Client: My target is a DUF2922 domain-containing protein from Clostridia: MKVLEMIFTNQQGKNVTIRVREPKEGLTKAEVDAVMNLIVTKNIFTSNGGDLVAVKGSRIVDRIVTEF

My starting binder is an antibody Fv: VH: QVQLVQSGAEVKKPGASVKVSCKASGYNFLLYYIHWVRQAPGQGLEWMGTINVLFGTANYAQKFQGRVSMTRDTSTSTVYMELSSLRYEDTAVYYCARDLNLAITDSPDDPYSVLDYWGQGTLVTVSS VL: QSVLTQPASVSGSPGQSITISCTGTSSDIGRYDAVSWYQQHPGKAPKLMIYEDSKRPSGVSSRFSGSKSGNTASLTISGLQAEDEADYYCFSEVEDGIVVFGGGTKLTVL

Structure prediction before any mutation:
């Protein structure tokens, strides 16, 4: 399963990772950056350490689970 | 209170398109996925796809690839499902439903889809 | 969806317990802790009854319970009442973020 991780800084200076499951194929950095800026400017997410105030980075994580 | 209100019933001819709306209220619209599910008369529930309303991106069931488009308008908190090239077999009640689990979250868990609130349904009839 | 198999119908008398099965494979039900169950009365939208195999949402009677063993999930309704007469659907992730409903089970209360 693929997960988009978006990393922000909150009002306490701590990193907050926001996850979106199953991002579309071919998602571009520009598209992700636009959404991350929207999240900050619209203040749509509340963290335990206050509002998100800055964008820090993003990544795609592809997790594979093998059961025994 | 979470509420999903859908557009009214539609009658369409084969080959036409239909666009059903689903207006959300009572929660933070941008934080949750919306699913579309249909039910033909006397039949079971059939999952059609899911839209991430923040990104405006959708994943569709393979059966509907190429015929379905899911979009949203963030200014009105509304999602849309458009089904094209309609056939008689597309006669069904179409539901929107909210995913219980957040589309964006600070949790490291990988939650699975759960449909906690449903719209009232929209009957689409395809007849000549 | 041929992936999740439910009996077409089940029946029980008031006060009895009834179990509805949902059988998949080791790559879906046997792999994920992700089964949910939906109740649908005629002419109404479905209602979530159970999620993550066995959790009840707020407002759902404790008469409804969910379990899973191997590749089979089960919805159990104890103290059966006339109002429980409805269609019941299981729902699960089956592969790489793909989800499906079971075929549905009509519960009749005799």
């Amino acid at each position: 399963m693929k997960v988009l991780e978006m990393i922000f800084t909150n009002q306490q200076g701590k990193n907050v990772t926001i996850r979106v499951r199953e991002p579309k194929e071919g998602l571009t950095k520009a598209e992700v950056d636009a959404v991350m800026n929207l999240i900050v400017t619209k203040n749509i997410f509340t963290s335990n350490g206050g509002d998100l105030v800055a964008v820090k980075g993003s990544r795609i994580v592809d997790r594979i689970v093998t059961e025994f | 209170q979470v509420q999903l209100v859908q557009s009214g019933a539609e009658v369409k001819k084969p080959g036409a398109s239909v666009k059903v709306s689903c207006k959300a209220s009572g929660y933070n619209f941008l934080l949750y996925y919306i699913h579309w599910v249909r039910q033909a008369p006397g039949q079971g529930l059939e999952w059609m796809g899911t839209i991430n309303v923040l990104f405006g991106t959708a994943n569709y069931a393979q059966k509907f690839q190429g015929r379905v488009s899911m979009t949203r308008d963030t200014s009105t908190s509304t999602v849309y499902m458009e089904l094209s090239s309609l056939r008689y077999e597309d006669t069904a009640v179409y539901y929107c439903a909210r995913d219980l689990n957040l589309a964006i979250t600070d949790s490291p868990d990988d939650p699975y889809s759960v449909l906690d609130y449903w719209g009232q349904g929209t009957l689409v009839t395809v007849s000549s | 969806q041929s992936v999740l198999t439910q009996p077409a119908s089940v029946s029980g008398s008031p006060g009895q317990s009834i179990t509805i099965s949902c059988t998949g494979t080791s790559s879906d039900i046997g792999r994920y802790d992700a089964v949910s169950w939906y109740q649908q009365h005629p002419g109404k939208a479905p209602k979530l009854m159970i999620y993550e195999d066995s959790k009840r949402p707020s407002g759902v009677s404790s008469r409804f319970s969910g379990s899973k063993s191997g590749n089979t999930a089960s919805l159990t309704i104890s103290g059966l009442q006339a109002e429980d007469e409805a269609d019941y659907y299981c729902f699960s992730e089956v592969e790489d973020g793909i989800v499906v409903f079971g075929g549905g089970t009509k519960l009749t209360v005799l």

What is the site like?

Consultant: It combines hydrophobic target residues from strands (L4, M6, I18, V20), helices (V35, I39) and loops (P23, L27, I44, F45) with charged ones, including R19, R21, E22 and R63. The starting antibody has no reliably predicted pose. Binder residues carry HC or LC for heavy or light chain, numbered sequentially along each rather than by an antibody scheme. All structures and outcomes here are computed, with no experiment to confirm them.

Client: Does HC N101D with HC D106S damage binding?

Consultant: It doesn't; predicted binding is stable. The antibody has no dependable placement before or after, so there are no contacts to interpret. The starting sequence remains the working design.

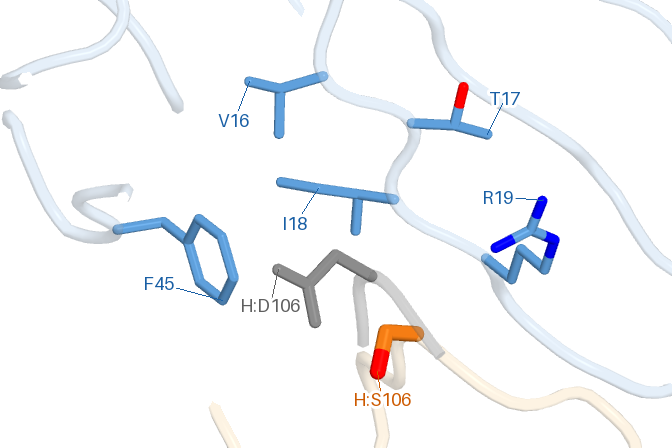
HC D106S, with the old side chain gray, the new one orange, and target residues including I18, R19 and F45 blue. Each close-up shows one of several predicted models, with close polar atoms joined by dashes; the text goes by what most predictions agree on, which may be fewer bonds.

Client: Is the antibody a worse binder after HC D110P?

Consultant: No, it is predicted to bind better. A credible pose emerges, with this CDR-H3 proline resting against target R21. Proline may restrain the loop, or an uncharged, nonpolar side chain may simply fit better here than aspartate. The replacement joins the working design.

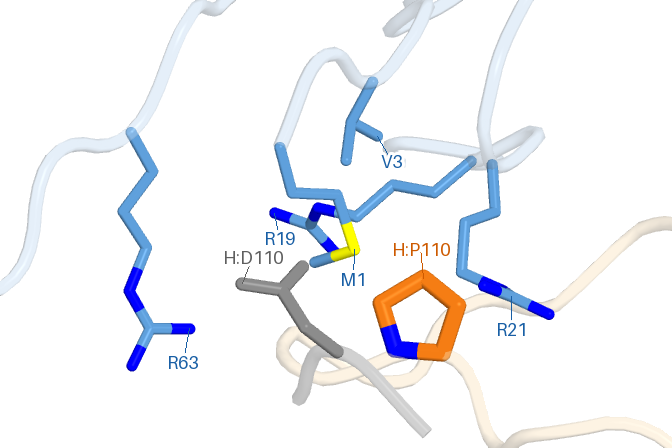
HC D110P with target M1, V3, R19, R21 and R63.

Client: Is the HC N101Y mutant worse at binding than the working design?

Consultant: No, they're comparable in the prediction. Neither asparagine nor tyrosine at this CDR-H3 position keeps a consistent contact with the target, so the added ring seems to have nothing to do. It is not kept.

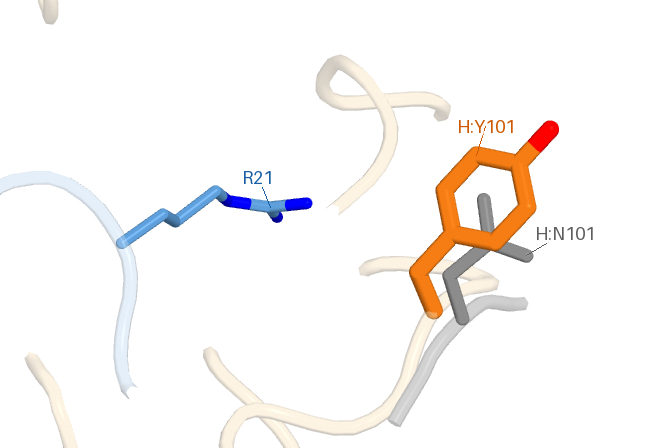
HC N101Y with target R21.

Client: Would HC F55L tighten or loosen the grip on the target?

Consultant: Loosen it, as modelled. In CDR-H2, the phenylalanine sits among target L4, M6, L27 and V35. Leucine keeps L4 and V35 and picks up V20, but gives up M6 and L27, while neighbouring HC L54 loses target I44. The smaller side chain probably fills this hydrophobic pocket less completely. Phenylalanine stays.

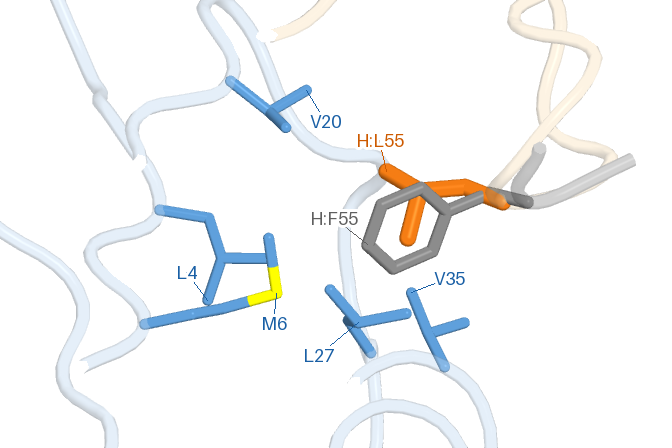
HC F55L with target L4, M6, V20, L27 and V35.

Client: What does HC I104L do to affinity?

Consultant: Nothing meaningful; predicted affinity holds steady. This CDR-H3 isoleucine lies against target I18, V20 and F45, whereas leucine meets I18 and I39. Elsewhere, HC P110 gains target V3 and R19, and HC L30 loses target I44. It looks like an even trade of contacts, and isoleucine stays.

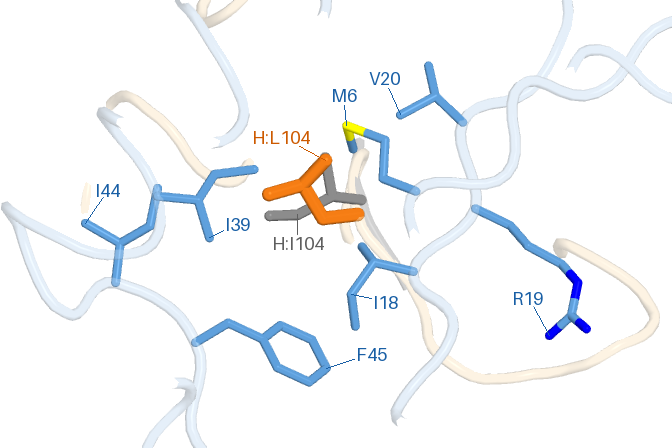
HC I104L with target residues including I18, V20, I39 and F45.

Client: Does HC F55Y damage binding?

Consultant: It does; predicted binding suffers badly. Where phenylalanine nestles against target L4, M6, L27 and V35, tyrosine leaves the antibody without a reliable pose. The only addition is a hydroxyl, which is probably costly to bury among nonpolar side chains, or too large to fit. Together with the leucine result, this suggests a pocket selective for both shape and hydrophobicity. The mutant is dropped.

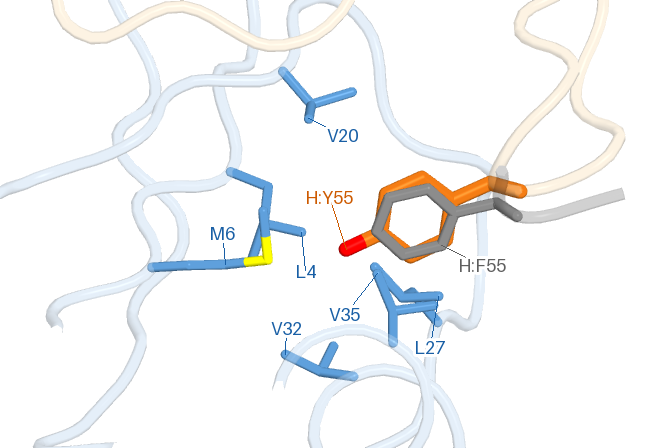
HC F55Y with target residues including L4, M6, L27 and V35.

Client: After LC D96N, is this a worse binder than the working design?

Consultant: No, it is expected to bind better. Both residues at this CDR-L3 position touch target M1 and E22, but aspartate puts its negative charge close to that of E22. Asparagine has nearly the same shape and is neutral, so relief of repulsion is the likely explanation. It is carried forward.

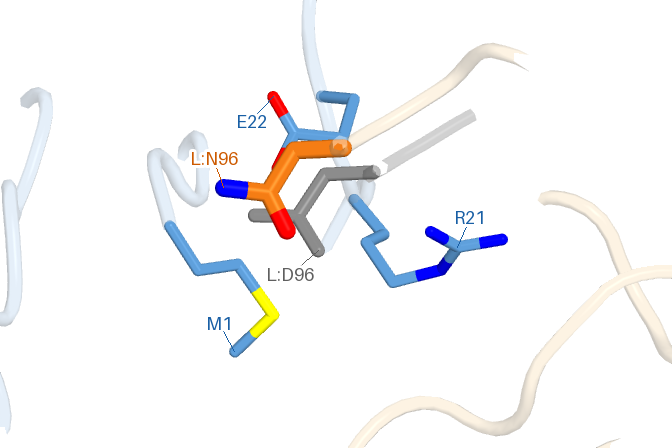
LC D96N with target M1, R21 and E22.

Client: Is the mutant with HC L30Y and HC L115I worse at binding?

Consultant: No, it's predicted to be far better. In CDR-H1, HC L30 has no lasting target contact, while tyrosine reaches target K42 and I44. HC position 115, in CDR-H3, makes no consistent contact with either side chain. The gain comes despite HC L54 losing target I44 and HC F55 losing target V20. The tyrosine's broader packing surface is a plausible cause, but neither replacement appears alone, so the credit can't be divided. Both enter the working design.

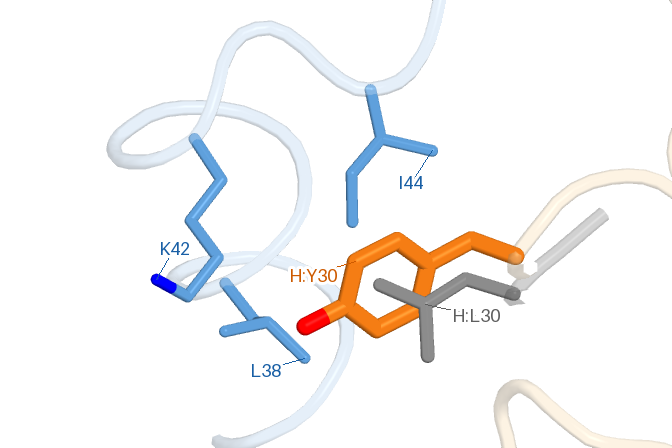
HC L30Y with target L38, K42 and I44.

Client: Would HC I104R with HC T105G tighten or loosen the grip?

Consultant: Loosen it greatly, by prediction. HC I104 covers target I18, V20 and F45, while arginine finds no stable partner. The backbone of HC T105 hydrogen-bonds to the backbone of target R19, which glycine only grazes. HC D106 also loses target F45. New contacts from HC L31 to target F45, and from HC P110 and LC Y32 to target M1, don't compensate. A charge probably suits that hydrophobic patch poorly, and glycine may make the loop too flexible; either could be responsible. Neither is kept.

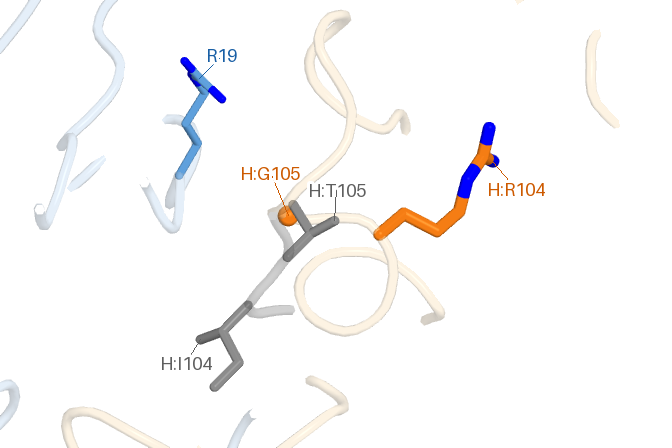
HC I104R and HC T105G with target R19, the old binder laid onto the new pose.

Client: What do HC Y33F and HC Y112K together do to affinity?

Consultant: They lower the computed affinity sharply. HC Y33, in CDR-H1, brushes target V20 and R21, and phenylalanine sits more fully against R21. In CDR-H3, HC position 112 only skims R21 as either tyrosine or lysine. But the pose shifts. HC Y30 and HC L31 gain target F45, and HC D99 forms a salt bridge with target R21. Meanwhile HC Y30 loses target K42, HC D106 loses target F45, and HC T105 loses its backbone bond to target R19. That rearrangement may be the cost, though it can't be assigned to one replacement. Both tyrosines stay.

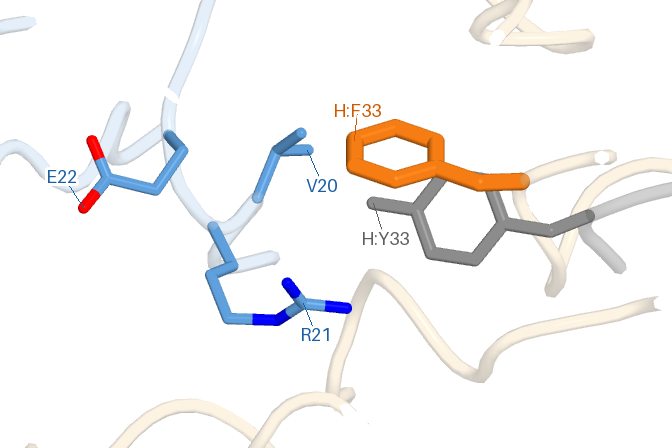
HC Y33F with target V20, R21 and E22.

Client: Does HC N52L with LC G97L damage binding?

Consultant: It doesn't; modelled binding improves. In CDR-H2, HC N52 hardly reaches target V20, whereas leucine packs against V20 and P23. In CDR-L3, LC G97 has only a glancing contact with target R21, and leucine settles against it. Both add nonpolar surface, which apparently outweighs HC Y30 losing target K42 and HC F55 losing target L27. Their separate contributions are unknown, and both are carried forward.

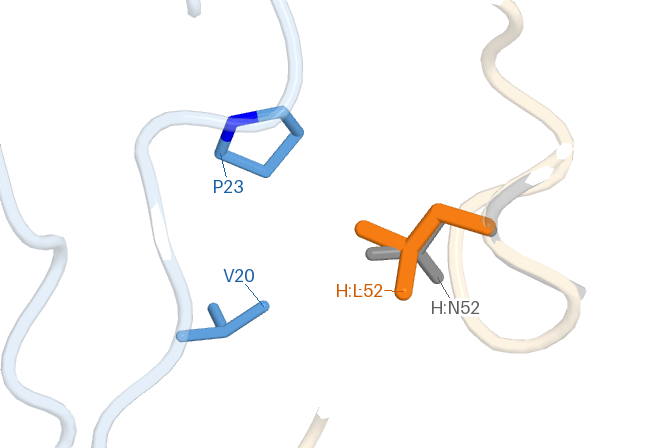
HC N52L with target V20 and P23.

Client: Is the antibody a worse binder after HC Y33F and LC P57A?

Consultant: Yes, it is predicted to bind worse. Without its hydroxyl, HC residue 33 keeps a faint contact with target R21 but loses the one with V20. LC position 57, in CDR-L2, has no regular contact either way. HC F55 regains target L27, HC P110 meets target R19, and the HC P111 backbone bonds to target R21. However, HC T57 loses its packing against target P23, and LC N96 its hydrogen bond to R21. HC Y33F now features in two losing mutants, which casts suspicion on it without isolating it. The working design is unchanged.

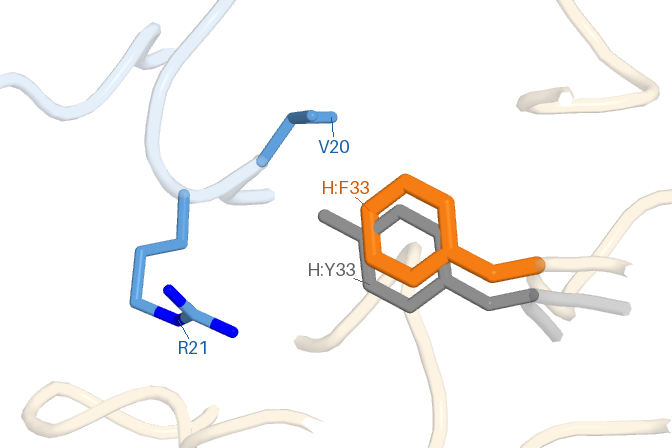
HC Y33F with target V20 and R21.

Client: Is the HC S107H mutant worse at binding than the working design?

Consultant: No, they're predicted to be comparable. Serine and histidine at this CDR-H3 position both just skirt target R19, so the larger side chain seems to add no useful surface. Serine stays.

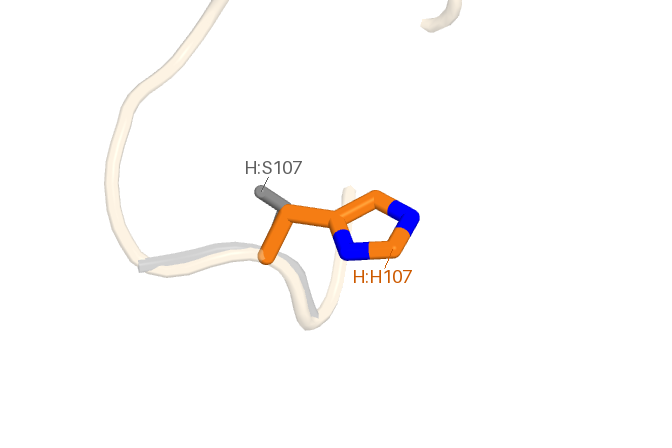
HC S107H, with no target residue close enough to be drawn.

Client: Would HC P110V tighten or loosen the grip?

Consultant: Likely neither, going by the prediction. Proline lies against target V3 and R21. Valine keeps both and adds R19, but HC D109 loses its salt bridge with target R63. Since valine does about as well, the earlier gain here may owe more to replacing aspartate with a compact nonpolar residue than to proline's ring. Proline remains.

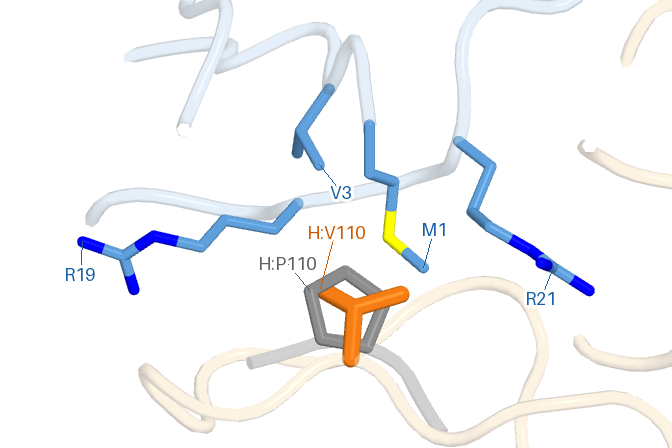
HC P110V with target M1, V3, R19 and R21.

Client: What does HC S107A do to affinity?

Consultant: Nothing meaningful; computed affinity holds steady. Serine's marginal contact with target R19 becomes a hydrogen bond from the alanine's backbone. The contacts don't explain why that brings no benefit. The replacement is not adopted.

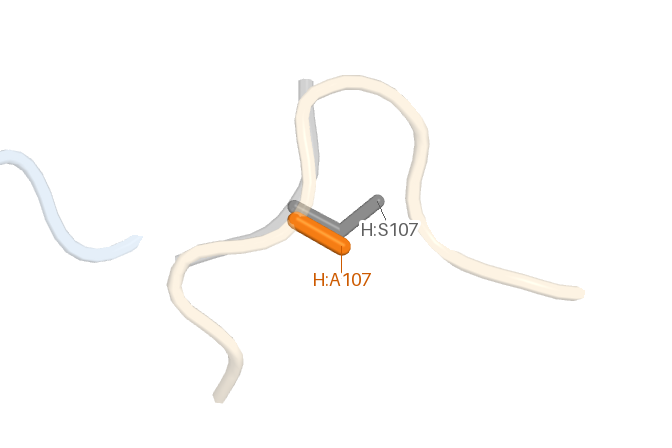
HC S107A, with no target residue near enough to be shown.

Client: Does HC A58T with HC D106T damage binding?

Consultant: It doesn't; predicted binding is stable. HC position 58, in CDR-H2, has no persistent target contact in either form. In CDR-H3, HC T106 keeps the aspartate's backbone hydrogen bond to target R19 and its packing against target F45, suggesting that neither needs a negative charge. The working design stays as it is.

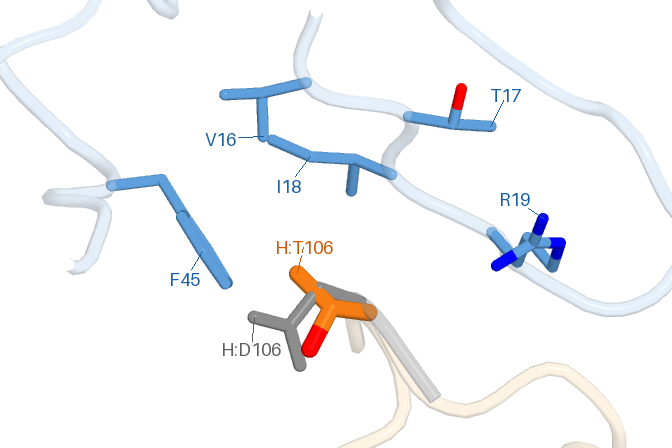
HC D106T with target residues including I18, R19 and F45.

Client: Which design is best overall?

Consultant: The one carrying HC L30Y, HC N52L, HC D110P, HC L115I, LC D96N and LC G97L. It is predicted to bind far better than the start, with a confidently modelled interface. Its sequence is: VH: QVQLVQSGAEVKKPGASVKVSCKASGYNFYLYYIHWVRQAPGQGLEWMGTILVLFGTANYAQKFQGRVSMTRDTSTSTVYMELSSLRYEDTAVYYCARDLNLAITDSPDPPYSVIDYWGQGTLVTVSS VL: QSVLTQPASVSGSPGQSITISCTGTSSDIGRYDAVSWYQQHPGKAPKLMIYEDSKRPSGVSSRFSGSKSGNTASLTISGLQAEDEADYYCFSEVENLIVVFGGGTKLTVL

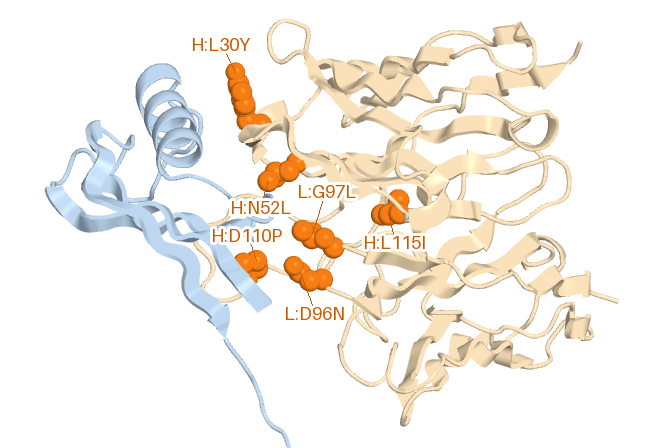
The whole final complex, with the target pale blue, the binder pale orange, and side chains that differ from the start as orange spheres.

Client: So what does this target want from a binder?

Consultant: The predictions favor broad coverage of its hydrophobic surface. In CDR-H2, that means phenylalanine at HC 55 against target L4, M6, P23 and V35, supported by HC L52 on target V20 and P23, and HC L54 on target V35 and I39. HC Y30 and HC L31 cover target I44 and F45, while HC 104 accepts isoleucine or leucine.

Polar contacts complete the favored interface. The backbones of HC T105 and HC D106 bond to target R19, HC N28 and HC T57 bond to the target backbone at I44 and P23, and HC D109 pairs with target R63. Target R21 receives a salt bridge from LC E93, hydrogen bonds from LC N96 and HC S113, and packing from LC L97 and HC P110, where valine also serves. The replacements at HC 58, 101, 106 and 107 make little difference.

The predictions disfavor a smaller or hydroxyl-bearing side chain at HC 55, and aspartate at HC 110 or at LC 96 beside target E22. They also argue against combining arginine at HC 104 with glycine at HC 105 and, less certainly, against removing the hydroxyl of HC Y33.